Interviewer: The target is a CheY-like chemotaxis protein from Deinococcus: MRNLIIDDNLADQYLLREAAETLGVPVALTFAMDGDHGFAILDHLLARCPHELPQLILLDLHLPGLSGLEVLERLKSHECLAMIPVVMLTTSSLIEDARVAYRRRANAFMTKHPNFEVFRQQFQTMISFWHDAAPPPTPGR

The starting minibinder is: MKPVDVYYFDPDDEEDPDPRKISLEEAKRLSRETMRRNPNYQPGLFVEVDEDGDVYLELRLTEIRR

Predicted complex (target, then binder):
Amino acid sequence: MRNLIIDDNLADQYLLREAAETLGVPVALTFAMDGDHGFAILDHLLARCPHELPQLILLDLHLPGLSGLEVLERLKSHECLAMIPVVMLTTSSLIEDARVAYRRRANAFMTKHPNFEVFRQQFQTMISFWHDAAPPPTPGR
Amino acid sequence: MKPVDVYYFDPDDEEDPDPRKISLEEAKRLSRETMRRNPNYQPGLFVEVDEDGDVYLELRLTEIRR
Repeated sequence: MRNLIIDDNLADQYLLREAAETLGVPVALTFAMDGDHGFAILDHLLARCPHELPQLILLDLHLPGLSGLEVLERLKSHECLAMIPVVMLTTSSLIEDARVAYRRRANAFMTKHPNFEVFRQQFQTMISFWHDAAPPPTPGR
Repeated sequence: MKPVDVYYFDPDDEEDPDPRKISLEEAKRLSRETMRRNPNYQPGLFVEVDEDGDVYLELRLTEIRR
């Protein structure tokens, strides 16, 4: 399962790699440091290798440059990317942040838990759900 | 690994209904079948942690627009 992670926090990236190694299914993680980097990857894949588009995007709410909500809006307004499920990641537990994300068509909202074992379970549960529940992305169809 | 409880909020219930408790496997099957039947729907998930530190999900099937 191909995942694009848009998160500039290197510690989070490390923890996601560790959590992925414990999954019972093969996962591929591609990391972007900000929204512009994420869109550069996606634009390249659309032009060259559309069958390699990510099947899930994990998007940090707080990013340098474009905010996570701005990135989400552009993803969901894009004809070819709108059907890729987007999971919002954040340290915020505010209900209003979750409500805004869902109004902007986020597919999930996950508050990063400070305990690694809980965080790993959150990630494994999310990946397991989307591995089996979501259709694979198709090029422009 | 502990079983993950899923609390499903049925979109056909127009009032503020009590969610139905289902298994993670049932949630996956329900989401796949709903999306197959109507591709305008995608799952919406809250990934929650209870007071004991156990992960559970709230599942809503959300219509998307293109």

Designer: All structures and mutation effects here are computed predictions, not measurements.

Interviewer: Would L45R with I64E make the binder better?

Designer: Probably not; it looks worse. Binder Leu45, in the third strand, and Ile64, in a loop, both trade hydrophobic side chains for charged ones. Neither this candidate nor the starting design has a reliable placement on the target, so contacts cannot explain it. The start remains the template, the best design so far.

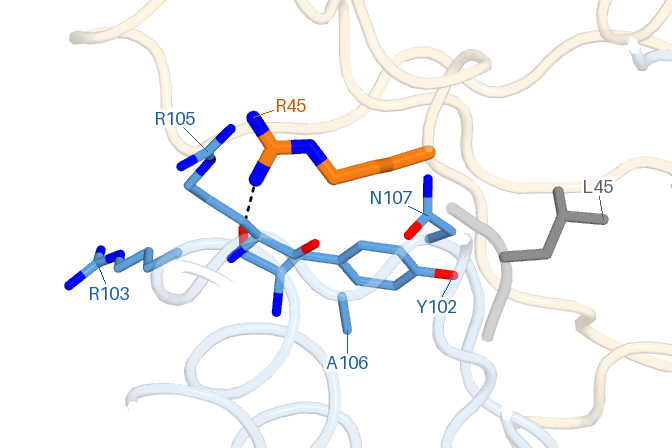
L45R near target Tyr102, Arg105 and Asn107, with the old binder overlaid on the new pose, the old side chain gray, the new orange and target residues blue. Each close-up shows one of several predicted models, with close polar atoms joined by dashes; the text follows the consensus of the predictions, so the two can differ.

Interviewer: After V4A, does the binder attach better than before?

Designer: No, it is predicted to attach less well. Alanine trims two methyl groups from binder Val4, in a loop. The binding arrangement is uncertain either way, so I cannot point to a lost contact.

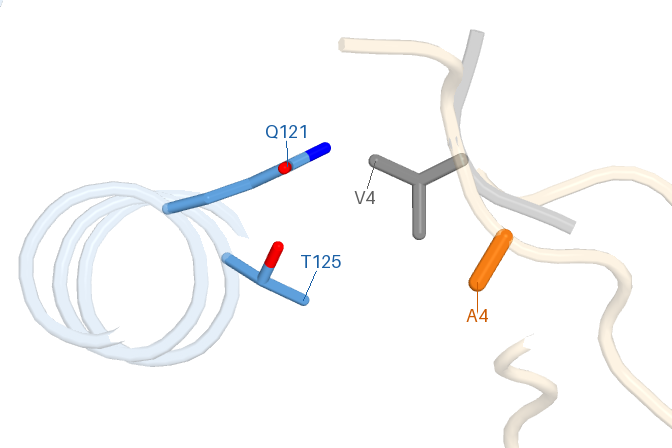
V4A beside target Gln121 and Thr125.

Interviewer: Does it bind better with P43Y and V49I?

Designer: No, predicted binding is worse. Both mutations add bulk to the binder's third strand, one an aromatic ring and the other a single carbon. There is no dependable pose to interpret, and neither mutation is kept.

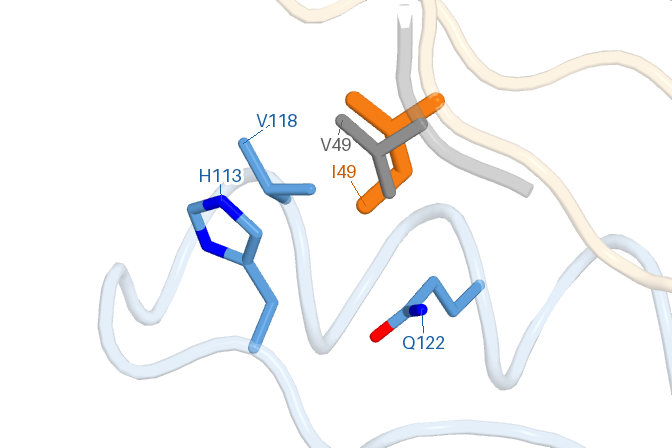
V49I with target His113, Val118 and Gln122.

Interviewer: How does L57F affect the thermodynamic favorability of binding?

Designer: It is expected to go down. Binder Leu57, in the fourth strand, becomes a larger aromatic residue. The position is still hydrophobic, but with the docking unresolved, the reason for the drop is unclear. Leucine stays.

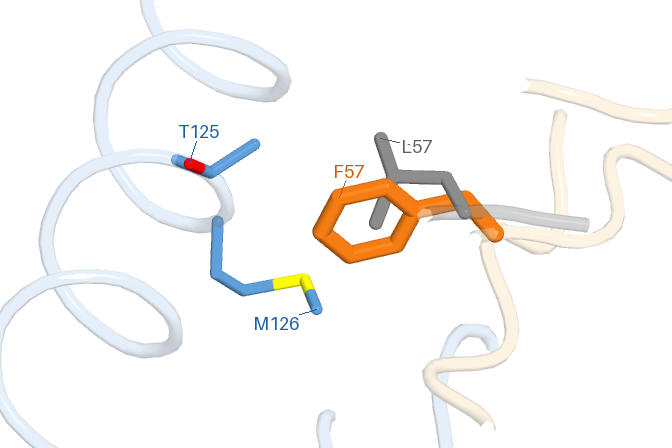
L57F next to target Thr125 and Met126.

Interviewer: Do L45D and E63K improve recognition of the target?

Designer: No, predicted recognition worsens. The binder gains a negative charge in its third strand and reverses one in its fourth. Aspartate generally suits strands poorly, but without a trustworthy pose or separate candidates, I cannot blame either mutation.

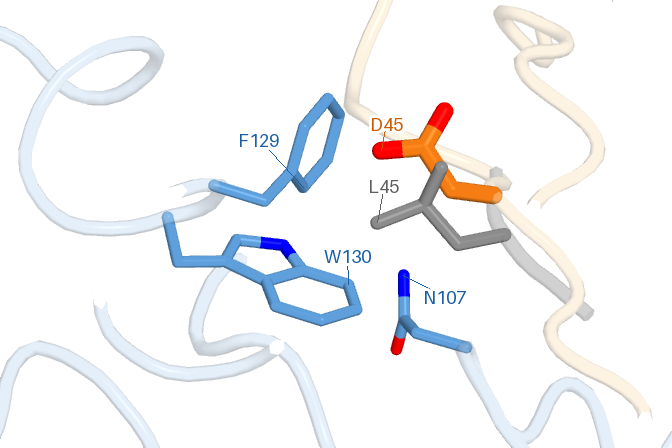
L45D near target Asn107, Phe129 and Trp130, with the old binder overlaid on the new pose.

Interviewer: Would V4R with P43W strengthen the grip?

Designer: No, the modelled grip weakens. This candidate puts a long, positive side chain in a binder loop and a bulky ring in the third strand. It still has no convincing place on the target, and the template is unchanged.

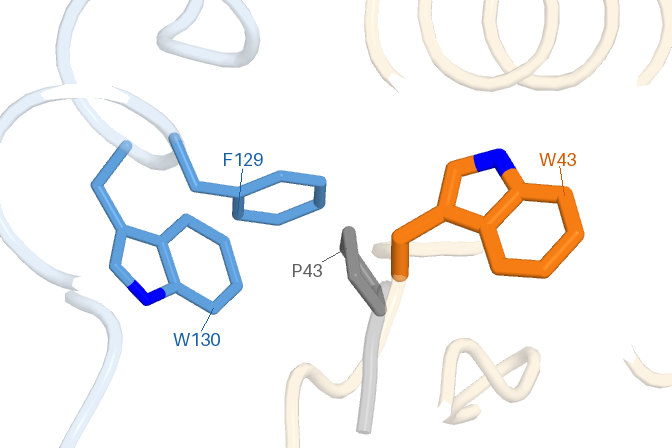
P43W beside target Phe129 and Trp130.

Interviewer: Would G44R make a better binder?

Designer: Probably, yes, and by a large margin. The binder now settles into a credible pose. Its new Arg44, in the third strand, lies against target Tyr102 and hydrogen-bonds to that residue's backbone. Glycine has no side chain to do either, and replacing so flexible a residue may also steady the strand. This candidate becomes the template.

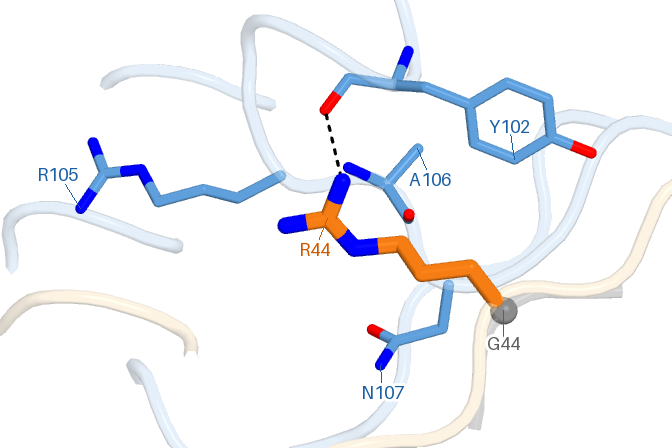
G44R with target Tyr102, Arg105, Ala106 and Asn107.

Interviewer: Does the binder attach better after M35I?

Designer: No, it is predicted to attach about as before. In the binder's first helix, Met35 rests against target Ala134, whereas the shorter, branched isoleucine only grazes target Ala133 and Ala134. That contact seems to matter little, and the template keeps methionine.

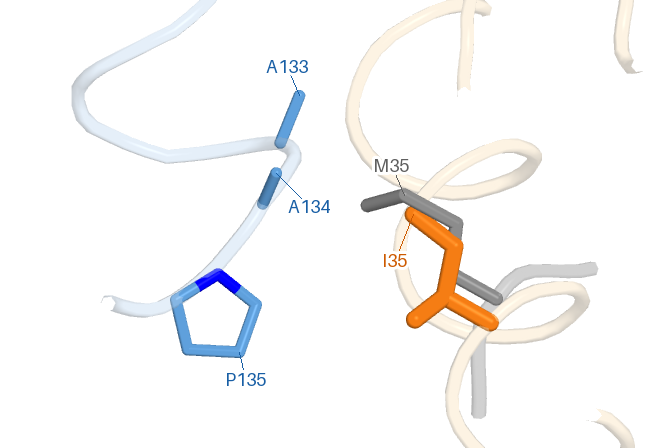
M35I near target Ala133, Ala134 and Pro135.

Interviewer: Is binding better with Q42E?

Designer: Yes, it is predicted to be far better. Binder Gln42, in the third strand, hydrogen-bonds to target Asn107. Glutamate has nearly the same shape and keeps that bond, while its negative charge adds a salt bridge to target Arg105, a likely source of the gain.

Elsewhere, binder Leu57 comes to rest on target Met126, and binder Glu25 no longer sits close to the similarly charged target Asp132, although a hydrogen bond from binder Lys28 to target Ser128 is lost. Q42E joins the template.

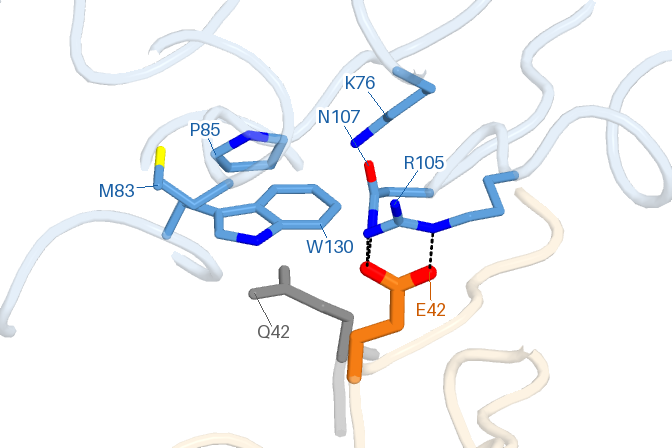
Q42E among target residues including Lys76, Arg105 and Asn107.

Interviewer: What do A27S and R44H do to the favorability of binding?

Designer: It falls in the prediction. Binder residue 27, in the first helix, only brushes target Phe129 as either alanine or serine. Binder His44 still leans on target Tyr102, as arginine does, but binder Glu42 loses its hydrogen bond to target Asn107. Histidine may support this stretch less well, though serine could also be responsible. Both are dropped.

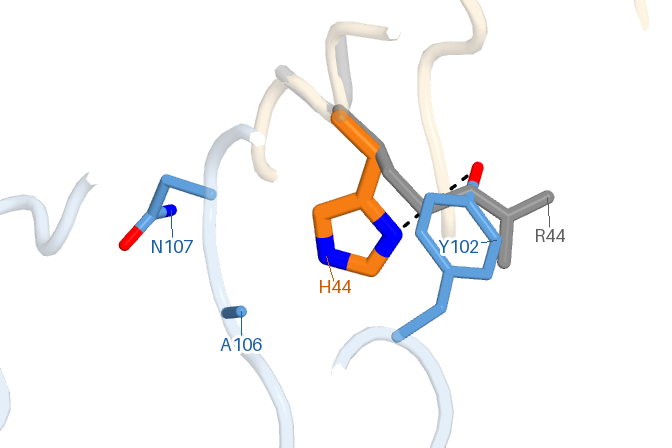
R44H with target Tyr102, Ala106 and Asn107.

Interviewer: Do K28I and L45I confer improved recognition?

Designer: No, predicted recognition is far worse, and the pose becomes unreliable. In the template, Lys28 in the binder's first helix contacts target Ser128 and Phe129 and hydrogen-bonds to the serine's backbone, which an isoleucine side chain cannot do.

Binder Leu45 nestles among target Ala108, Met126, Phe129 and Trp130. Its backbone hydrogen-bonds to target Tyr102 and pairs with the backbone of target Asn107 and Phe109. Isoleucine branches closer to the main chain and may fit poorly there. Either mutation could cause the damage, and neither is kept.

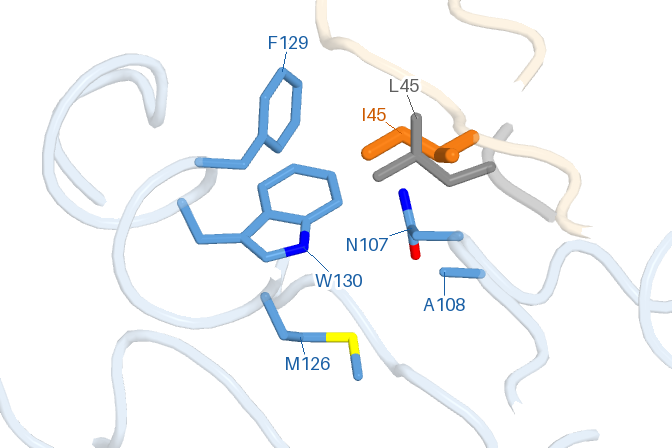
L45I among target Asn107, Ala108, Met126, Phe129 and Trp130.

Interviewer: Would P43Q tighten the binder's hold?

Designer: No, the hold is expected to weaken. Like proline, binder Gln43 contacts target Phe129 and makes a backbone hydrogen bond to target Asn107. Binder Ser31 and Leu59 even gain contact with that phenylalanine. But binder Glu42 loses its bond to target Asn107, and binder Leu57 leaves target Met126. Proline's rigid ring may help position its neighbors, and it stays.

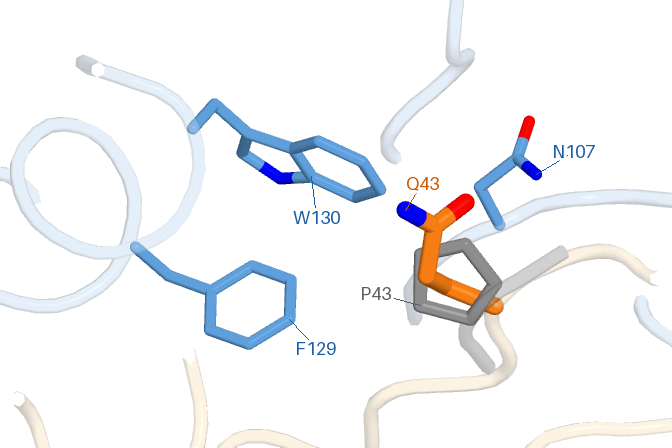
P43Q beside target Asn107, Phe129 and Trp130.

Interviewer: Would P43R improve the binder?

Designer: Probably not; it looks far worse. Binder Arg43 keeps the backbone bond to target Asn107 and lies against target Phe129 and Trp130. Yet binder Glu42 and Leu57 lose the same contacts as with glutamine, and binder Ile64 parts from target Arg105. This again suggests that proline's shape matters beyond what it touches. The template stands.

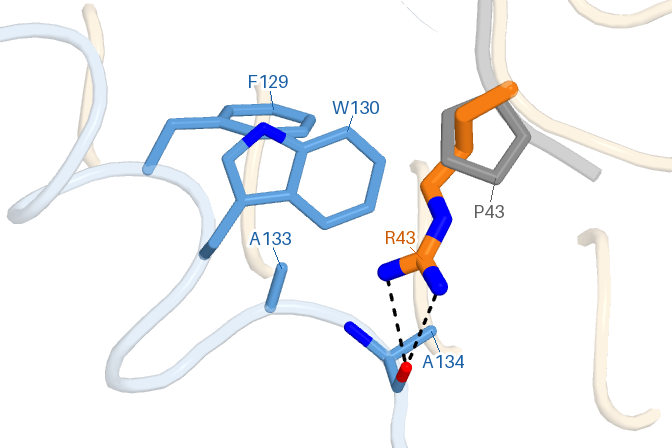
P43R with target Phe129, Trp130, Ala133 and Ala134.

Interviewer: After F46L and E63R, does the binder attach better?

Designer: Yes, it is predicted to attach better. In the third strand, binder Phe46 contacts target Ala98, Tyr102 and Phe109, while the smaller leucine keeps only Phe109. Binder residue 63 has no consistent target contact as either glutamate or arginine. Leucine may fit more comfortably, or the charge reversal may help indirectly; the contacts do not settle it. Both mutations enter the template.

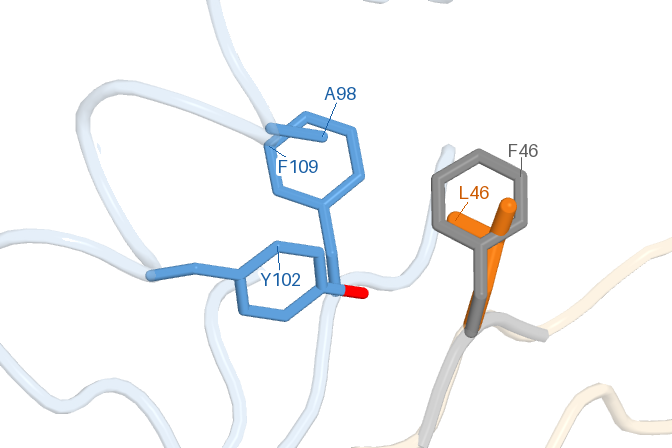
F46L beside target Ala98, Tyr102 and Phe109.

Interviewer: Does it bind the target better with E42Q?

Designer: No, computed binding is worse. Returning binder position 42 to glutamine preserves its hydrogen bond to target Asn107 but removes the salt bridge with target Arg105. Binder Pro43 also loses its backbone bond to that asparagine. The reversal supports the idea that the charge itself is useful, and glutamate stays.

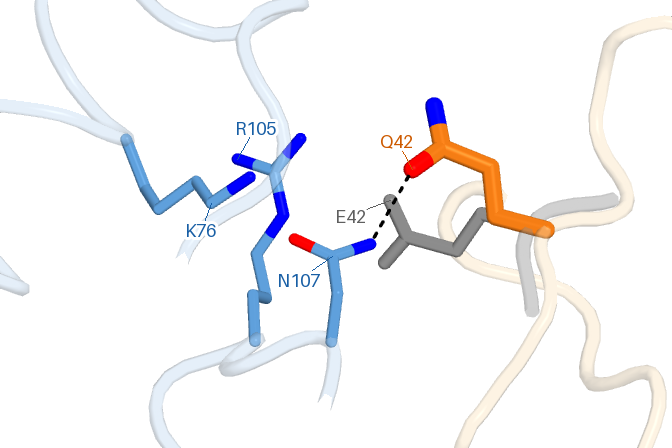
E42Q near target Lys76, Arg105 and Asn107.

Interviewer: How is the favorability of binding affected by K2V with L46E?

Designer: It is predicted to drop sharply. In a binder loop, Val2 makes fuller contact with target Gln121 than lysine does. Binder Glu46 lies against target Tyr102 instead of Phe109, and binder Leu57 loses target Met126. Placing a charge on this aromatic patch is plausibly costly, since it must shed water, but the two mutations are not separated. Neither carries forward.

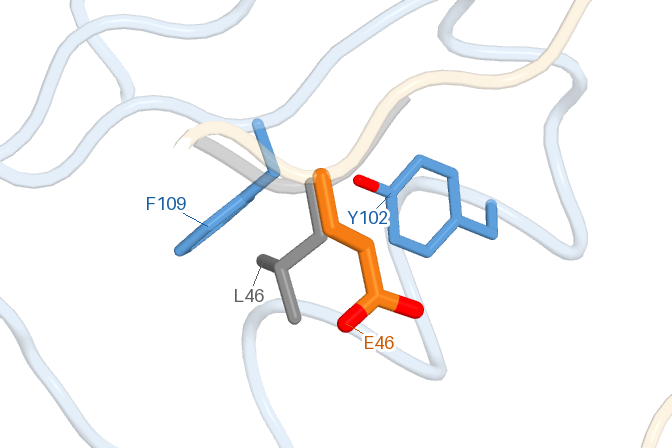
L46E with target Tyr102 and Phe109.

Interviewer: Does K2R improve recognition?

Designer: No, predicted recognition is essentially unaffected. Lysine and arginine are both long and positive, and at binder position 2 either just skims target Gln121. The template keeps lysine.

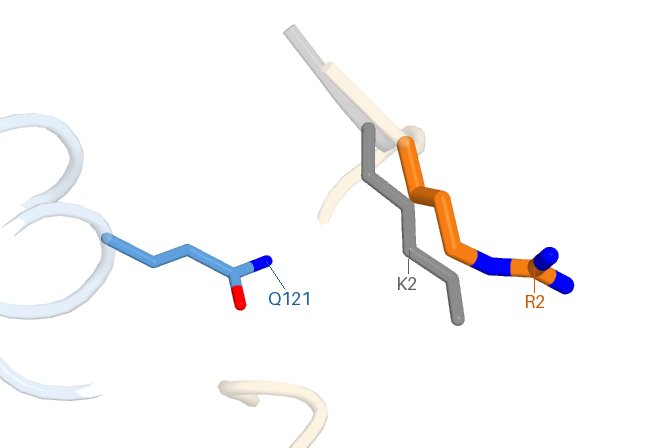
K2R beside target Gln121.

Interviewer: Which design is best overall?

Designer: The one carrying Q42E, G44R, F46L and E63R. It has a confidently modelled interface and is predicted to bind far better than the start.

Its sequence is: MKPVDVYYFDPDDEEDPDPRKISLEEAKRLSRETMRRNPNYEPRLLVEVDEDGDVYLELRLTRIRR

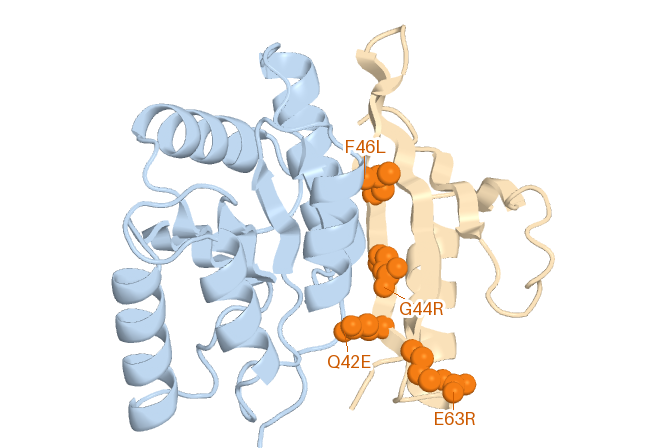
The final complex, with the target pale blue, the binder pale orange and side chains that differ from the start as orange spheres.

Interviewer: What does this target want from a binder?

Designer: The predictions favor a strand that pairs with the target's backbone, here through binder Leu45 and Val47 alongside target Asn107 and Phe109. On that binder strand, they favor glutamate at 42 to meet target Arg105, proline at 43 against target Phe129 and Trp130, and arginine at 44 against target Tyr102. Leucine at 45 reaches into the hydrophobic patch around target Met126, and leucine at 46 covers target Phe109, though its benefit is seen only together with E63R.

Around this core, binder Val49 meets target His113 and Val118, while binder Val4, Leu24, Lys28, Val55 and Leu57 line the target helix from Gln121 to Phe129. These supporting side chains are mostly hydrophobic, with the lysine adding a hydrogen bond.

On the binder, the predictions argue against glycine at 44, removing the charge at 42 and replacing Pro43. Less certainly, because those mutations come in pairs, they discourage charges at 45, glutamate at 46, histidine at 44, and isoleucine at 28 and 45.